Client: My target is a putative transcriptional regulator from Archaea: MKRSRLEIIIDILKVCGEETKKTSIIYKTNLNFIVTEKYLNILVNKKWVEKTENAYRITSEGRTFLNKAIEVNLPSELI

My starting nanobody is: EVQLLESGGGLVQPGGSLRLSCAASGRTSSLRAVGWFRQAPGKGREFVATINLKGGKTYYGDSVKGRFTISRDNSKNTAYLQMNSLRAEDTAVYYCAAAHVAYDGDTNERWYLYWGQGTQVTVSS

Co-folded model of the target and the binder:
């Protein structure tokens, strides 16, 4: 079953901790390189994720969205 | 919605101990972090301790390491803060806080969505 855009965003945010490498994000979300890079670029442009040297970190804005998404039970494939 | 209720505060002598409780009610099954913050009069809110509800990993503020222990009882939806070797500078209102997301080292109060009303701890000889 194919994940929606919103599901993919939530799944990536759930695994983006303090500093998380792209390869770790791909592994934990069960995505591929192309899809992961596409959504990381989107999330960085939205300022929900920020890129550090070789890793990604969820921002204050991203965490606010994620907390609210989980509170209202928006869909996610990750626990 | 999640509601948090702190209890266990009070007056204690320096060197004494107190155990704070934070009972959670409502939609608690999706909570992933519970922590404690404190606020002394005229000061900002200071991080005390947090526990990741998945796996049980704990983090402490530098001023309380070795003296305070955070724990949880998932069957009672309750988190605890055991405070030992209390000092005058530990005097504060203590707040329980919770969130649906937990990351390692979540020490900033802005990460927590739900807050209790607070319980007063006074350490005085």
């Amino acid at each position: 079953m194919k994940r929606s855009r919103l599901e993919i965003i939530i799944d990536i945010l759930k695994v983006c901790g303090e500093e998380t490498k792209k390869t770790s994000i791909i592994y934990k979300t069960n995505l591929n390189f192309i899809v992961t890079e596409k959504y990381l670029n989107i999330l960085v442009n939205k300022k929900w994720v920020e890129k550090t040297e070789n890793a990604y970190r969820i921002t204050s804005e991203g965490r606010t969205f994620l907390n609210k998404a989980i509170e209202v039970n928006l869909p996610s494939e990750l626990i | 919605e999640v509601q948090l209720l702190e209890s266990g505060g009070g007056l204690v002598q320096p060197g004494g101990s107190l155990r704070l409780s934070c009972a959670a009610s409502g939609r608690t099954s999706s909570l992933r972090a519970v922590g404690w913050f404190r606020q002394a009069p005229g000061k900002g809110r200071e991080f005390v301790a947090t526990i990741n509800l998945k796996g049980g990993k704990t983090y402490y503020g530098d001023s309380v390491k070795g003296r305070f222990t955070i724990s949880r009882d998932n069957s009672k939806n309750t988190a605890y803060l055991q405070m030992n070797s209390l000092r005058a500078e530990d005097t504060a209102v203590y707040y329980c806080a919770a969130a649906h997301v937990a990351y390692d080292g979540d020490t900033n109060e802005r990460w927590y969505l739900y807050w209790g009303q607070g319980t007063q701890v006074t350490v005085s000889s």

Where do they meet?

Consultant: Mainly along the target's helix carrying Arg63, Asn67 and Glu71, and a neighbouring patch around Cys16 and Gly17. The binder's CDR3 loop supplies most contacts. Numbering is sequential along each chain, with no antibody scheme. All structures and outcomes here are predictions, untested by experiment. The starting nanobody is our initial working design.

Client: Would you expect asparagine in place of Lys54, glutamate in place of Asp106 and alanine in place of Tyr114 to loosen the binder's hold?

Consultant: Yes, the predicted hold loosens, with no reliable pose. Lys54, in CDR2, only grazes the target, but Asp106 forms a salt bridge with target Arg63, and Tyr114 hydrogen-bonds to target Glu71. Glutamate's extra length or the missing ring could be responsible.

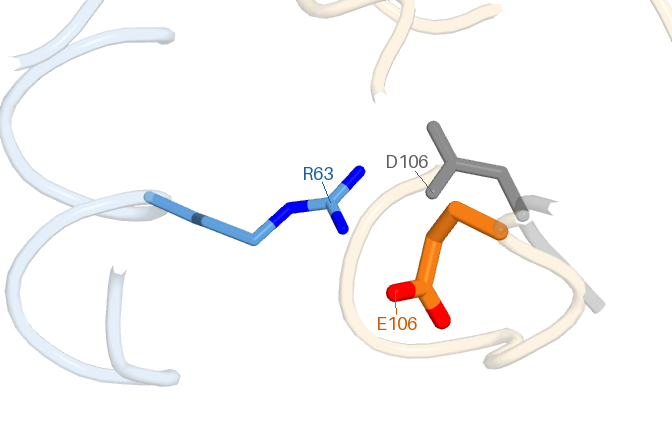
Glutamate in place of Asp106, overlaid on the earlier pose near target Arg63, with old side chain gray, new orange and target blue. Each close-up shows one of several predicted models, with close polar atoms joined by dashes; the description keeps to bonds found in a majority of the models.

Client: Do tryptophan in place of Val101, phenylalanine in place of Tyr103 and serine in place of Arg110 improve modelled binding, or are they liabilities?

Consultant: They improve predicted binding, and this becomes the working design. Trp101 reaches further than valine, packing against target Lys14, Leu66, Ile70 and Ile79 and hydrogen-bonding to Lys14's backbone. Phe103 gives up tyrosine's bond to the target's Leu13 backbone but lies against Lys14, Cys16, Gly17, Ile58 and Leu66. Ser110 loses contact with target Ser60. The rings plausibly suit this largely nonpolar patch, though no mutation earns individual credit.

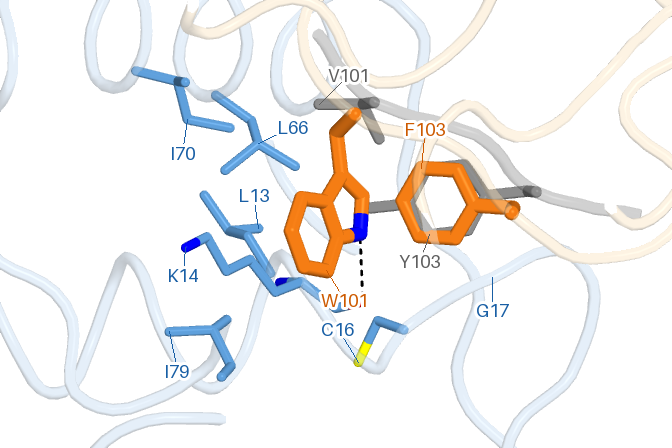
Tryptophan in place of Val101 and phenylalanine in place of Tyr103, near target Lys14, Cys16 and Leu66.

Client: Give me a call on asparagine in place of Ser30, leucine in place of Phe103 and methionine in place of Leu113: keep, cut or indifferent?

Consultant: Indifferent; predicted binding is about flat, so the working design stands. Leu103 merely brushes the patch phenylalanine covers. Asn30, in CDR1, gains a hydrogen bond to the target's Ile70 backbone, and Met113 extends from target Asn67 to Lys68. Gains and losses may cancel.

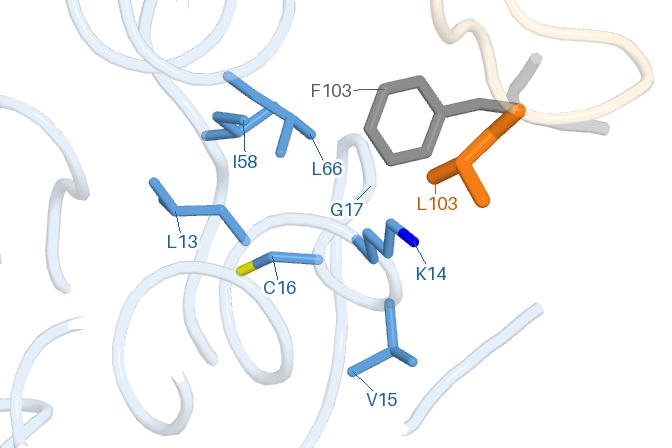
Leucine in place of Phe103, near target Lys14, Cys16 and Gly17.

Client: Compare glycine in place of His100 with the working design: which is predicted to bind more tightly?

Consultant: The working design, by a wide predicted margin; the variant has no dependable pose. His100 rests against target Asn67, Ile70 and Glu71, with a backbone hydrogen bond to Asn67. Glycine removes that side-chain packing and probably makes the loop floppier.

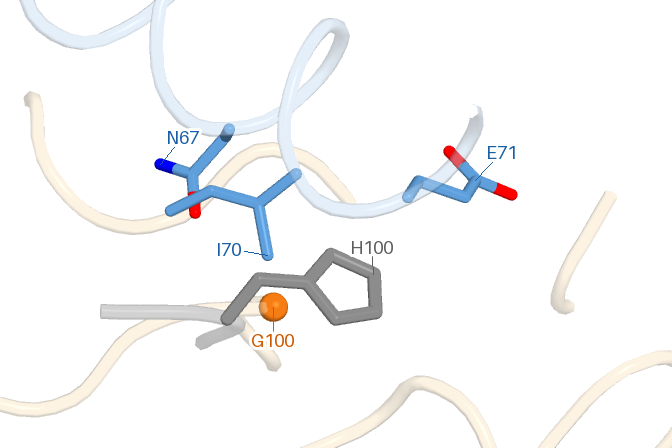
Glycine in place of His100, near target Asn67, Ile70 and Glu71.

Client: Do aspartate in place of His100, leucine in place of Phe103 and alanine in place of Ser110 help or hurt?

Consultant: They hurt badly in the prediction, leaving no trustworthy pose. Aspartate would replace histidine's ring with a negative charge beside target Glu71. That is my suspect, although Phe103's packing is also at stake.

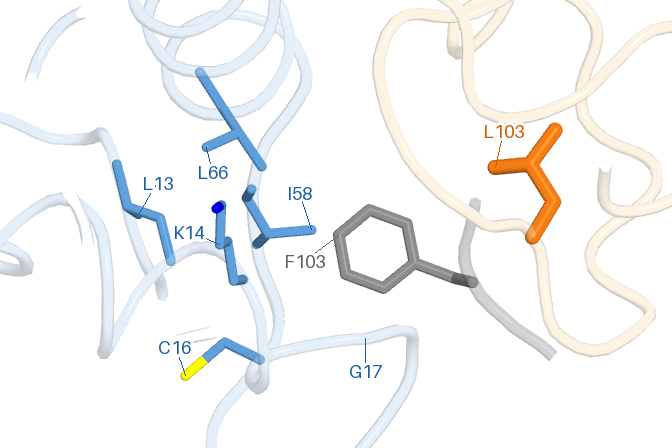
Leucine in place of Phe103, overlaid on the earlier pose near target Cys16 and Ile58.

Client: Would you expect tryptophan in place of Arg32, aspartate in place of Trp101 and histidine in place of Trp111 to loosen the hold?

Consultant: Yes, the modelled hold loosens sharply, and placement becomes uncertain. Arg32, in CDR1, hardly reaches the target, while Trp111 leans on target Arg63. Aspartate at 101 would put a charge against target Leu66 and Ile70, probably a poor substitute for a broad ring.

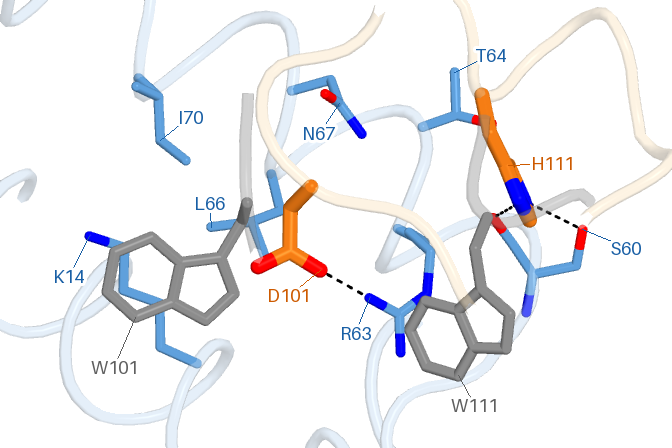
Aspartate in place of Trp101 and histidine in place of Trp111, near target Arg63, Leu66 and Ile70.

Client: Are valine in place of Trp101, arginine in place of Ser110 and glutamine in place of Trp111 an improvement or a liability?

Consultant: A large predicted liability, without a credible pose. Two mutations restore starting residues, and the third removes the ring against target Arg63. Valine's shorter reach toward target Lys14 and Ile70 may matter, but the causes are entangled.

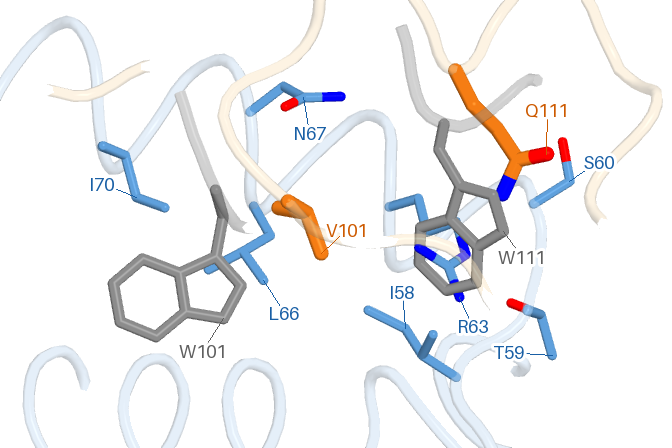
Valine in place of Trp101 and glutamine in place of Trp111, near target Arg63 and Leu66.

Client: Keep, cut or indifferent on isoleucine in place of Phe103, glycine in place of Ser110 and phenylalanine in place of Trp111?

Consultant: Cut; predicted binding worsens greatly, and no pose is convincing. Branched isoleucine may fit poorly where Phe103 covers target Cys16 and Gly17. The other mutations alter residues near target Arg63, and glycine could also slacken the loop.

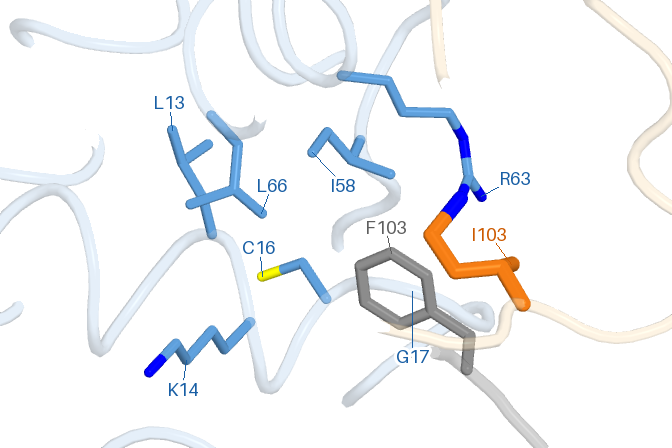
Isoleucine in place of Phe103, near target Cys16, Gly17 and Ile58.

Client: Which is expected to bind more tightly, the working design or a variant with tyrosine in place of Trp101, phenylalanine in place of Ser110 and glutamine in place of Tyr114?

Consultant: The working design, by far, as modelled; the variant cannot be placed reliably. It shrinks the ring against target Leu66, adds bulk near Arg63 and replaces a hydrogen-bond partner of Glu71. Any of these might contribute.

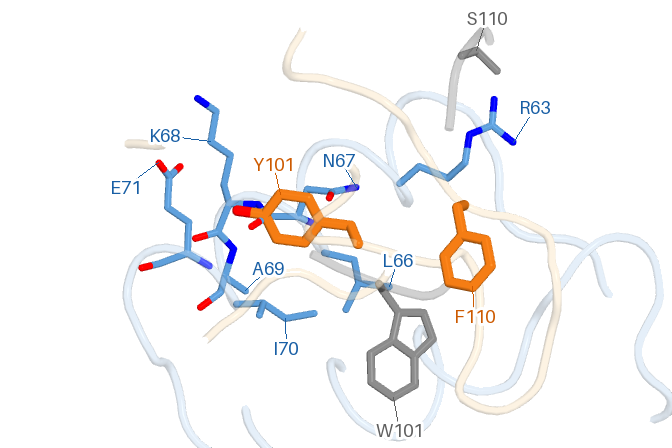
Tyrosine in place of Trp101 and phenylalanine in place of Ser110, overlaid on the earlier pose near target Arg63 and Leu66.

Client: Do glutamine in place of Arg27, tyrosine in place of Ser30 and tyrosine in place of Leu113 help or hurt?

Consultant: They are predicted to hurt severely, with no settled pose. Both CDR1 residues skim target Glu71, and Leu113 sits against target Asn67. Two added rings might crowd the helix, and a positive charge near Glu71 disappears.

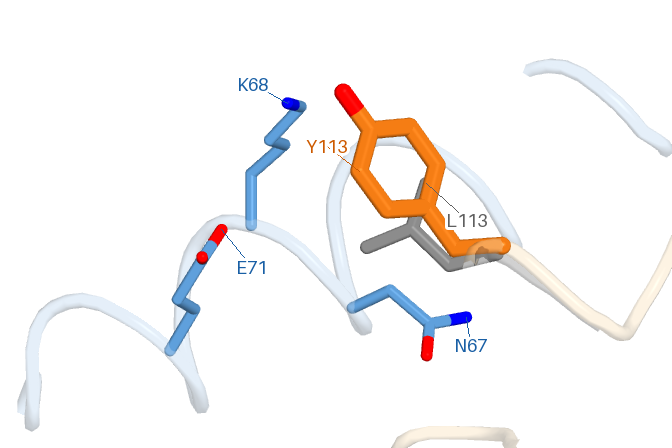
Tyrosine in place of Leu113, overlaid on the earlier pose near target Asn67, Lys68 and Glu71.

Client: Would you expect serine in place of Trp111 to loosen the hold?

Consultant: No, the predicted hold tightens greatly, making this the working design. Packing against target Arg63 gives way to a backbone hydrogen bond with target Asn67. Trp101 also bonds to Asn67, losing its bond to target Lys14, while the binder's Arg27 and Ser30 settle against target Leu74. I infer that removing the bulky ring lets the binder seat better.

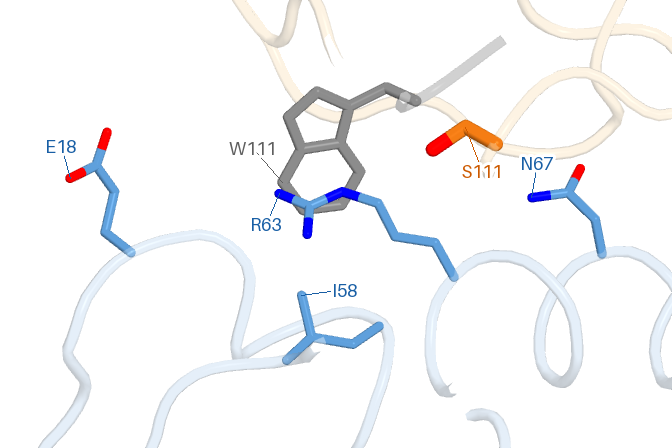
Serine in place of Trp111, near target Arg63 and Asn67.

Client: Does valine in place of Ala99 improve modelled binding, or is it a liability?

Consultant: It's a major predicted liability. Either residue scarcely meets target Asn67, so direct contacts don't explain it. Elsewhere, despite some new contacts, the binder's Asn108 and Ser110 lose hydrogen bonds to target Ser60 and Thr64, and Ser30 leaves target Leu74. Extra bulk at CDR3's base may shift the loop.

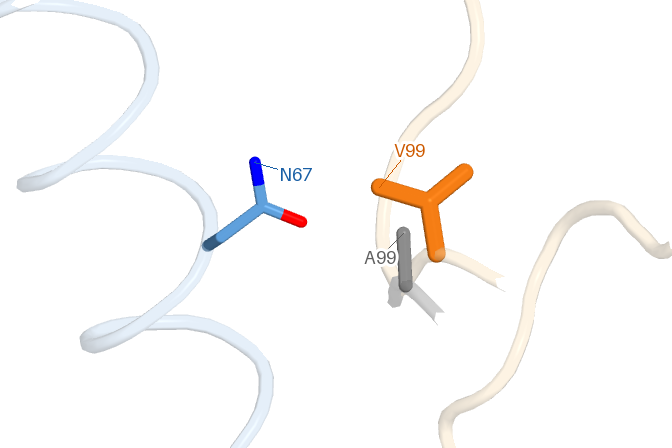
Valine in place of Ala99, near target Asn67.

Client: Your call on arginine in place of Ser110, isoleucine in place of Leu113 and tryptophan in place of Tyr114?

Consultant: Keep; predicted binding improves, and the working design takes all three. Arg110 retains contact with target Ser60 and forms more hydrogen bonds with Thr64. Ile113 still packs against target Asn67 and Lys68 but releases Glu71. Trp114 lies against that glutamate instead of hydrogen-bonding to it, while the binder's His100 gains such a bond. Better pairing along the helix may explain the joint gain.

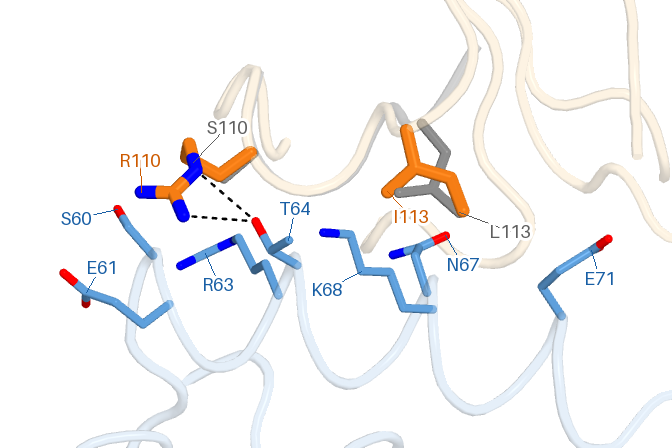
Arginine in place of Ser110 and isoleucine in place of Leu113, near target Ser60, Thr64 and Lys68.

Client: Compare histidine in place of Phe103, asparagine in place of Asp106 and threonine in place of Arg110 with the working design: which has the tighter computed hold?

Consultant: The working design, by a long way in the prediction; the variant's pose is unresolved. It puts a polar ring by target Ile58, removes the charge pairing with Arg63 and shortens the residue bonded to Thr64. Each could be costly.

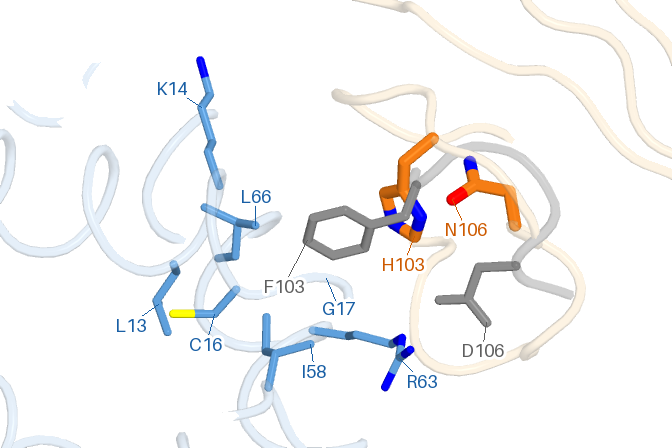
Histidine in place of Phe103 and asparagine in place of Asp106, overlaid on the earlier pose near target Ile58 and Arg63.

Client: Does leucine in place of Phe103, alone, help or hurt?

Consultant: It hurts predicted binding. Phenylalanine covers target Lys14, Cys16, Gly17 and Ile58; leucine keeps only Gly17. The binder's Trp101 picks up Gly17 and Ile58, apparently without fully compensating. The earlier neutral variant containing leucine may have masked this cost through its other mutations.

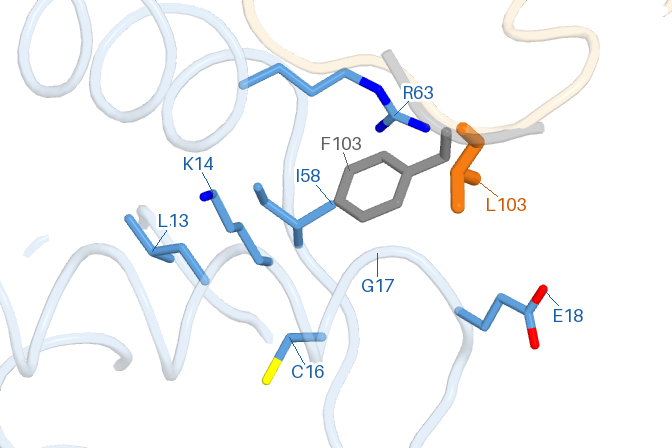
Leucine in place of Phe103, near target Lys14, Cys16, Gly17 and Ile58.

Client: Would you expect phenylalanine in place of Ala99 to loosen the hold?

Consultant: Yes, the predicted hold loosens drastically, with no reliable placement. Alanine only grazes target Asn67, yet both larger replacements fare poorly, suggesting little spare room.

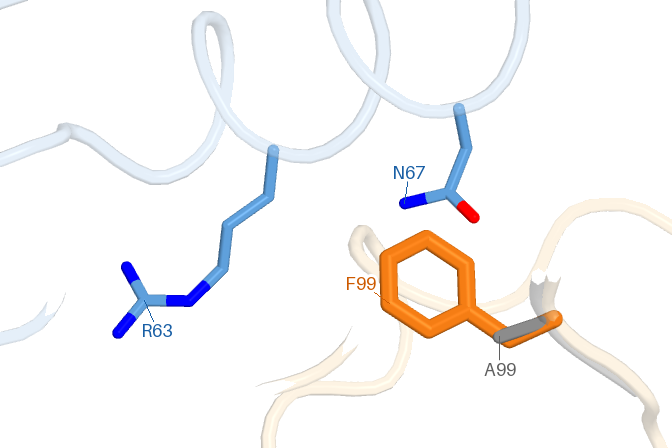
Phenylalanine in place of Ala99, overlaid on the earlier pose near target Arg63 and Asn67.

Client: Which design is best overall?

Consultant: The one carrying Trp101, Phe103, Ser111, Ile113 and Trp114, with Arg110 restored. It has a confidently modelled interface and far better predicted binding than the start.

Its sequence is: EVQLLESGGGLVQPGGSLRLSCAASGRTSSLRAVGWFRQAPGKGREFVATINLKGGKTYYGDSVKGRFTISRDNSKNTAYLQMNSLRAEDTAVYYCAAAHWAFDGDTNERSYIWWGQGTQVTVSS

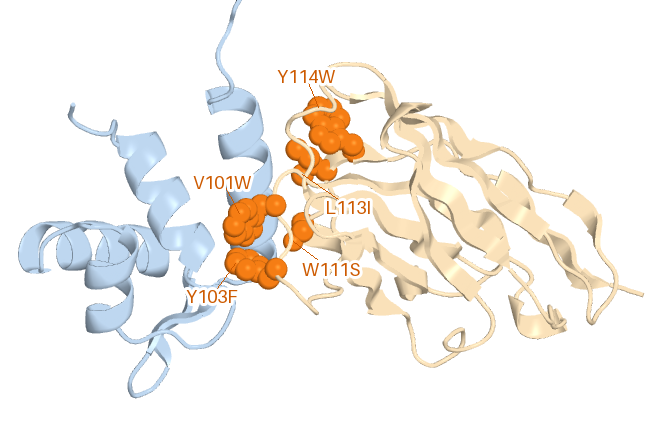
The whole final complex, target pale blue and binder pale orange, with side chains differing from the start as orange spheres.

Client: What does this target want from a binder?

Consultant: The predictions favor aromatic rings on its largely nonpolar patch: binder Trp101 against target Lys14 and Leu66, and Phe103 across Cys16, Gly17 and Ile58. Along the helix, they favor His100 against target Asn67, Ile70 and Glu71, a small serine at 111 allowing backbone bonding to Asn67, and a small alanine at 99.

Acidic Asp106 pairs with target Arg63, Arg110 hydrogen-bonds to Thr64, nonpolar Ile113 meets Asn67 and Lys68, and Trp114 covers Glu71. These four and Trp101 change only in combinations, so their individual worth is less certain.

The predictions argue against bulk at 99, tryptophan at 111, glycine at 100, leucine at 103 and, more tentatively, negative charge at 100 or 101.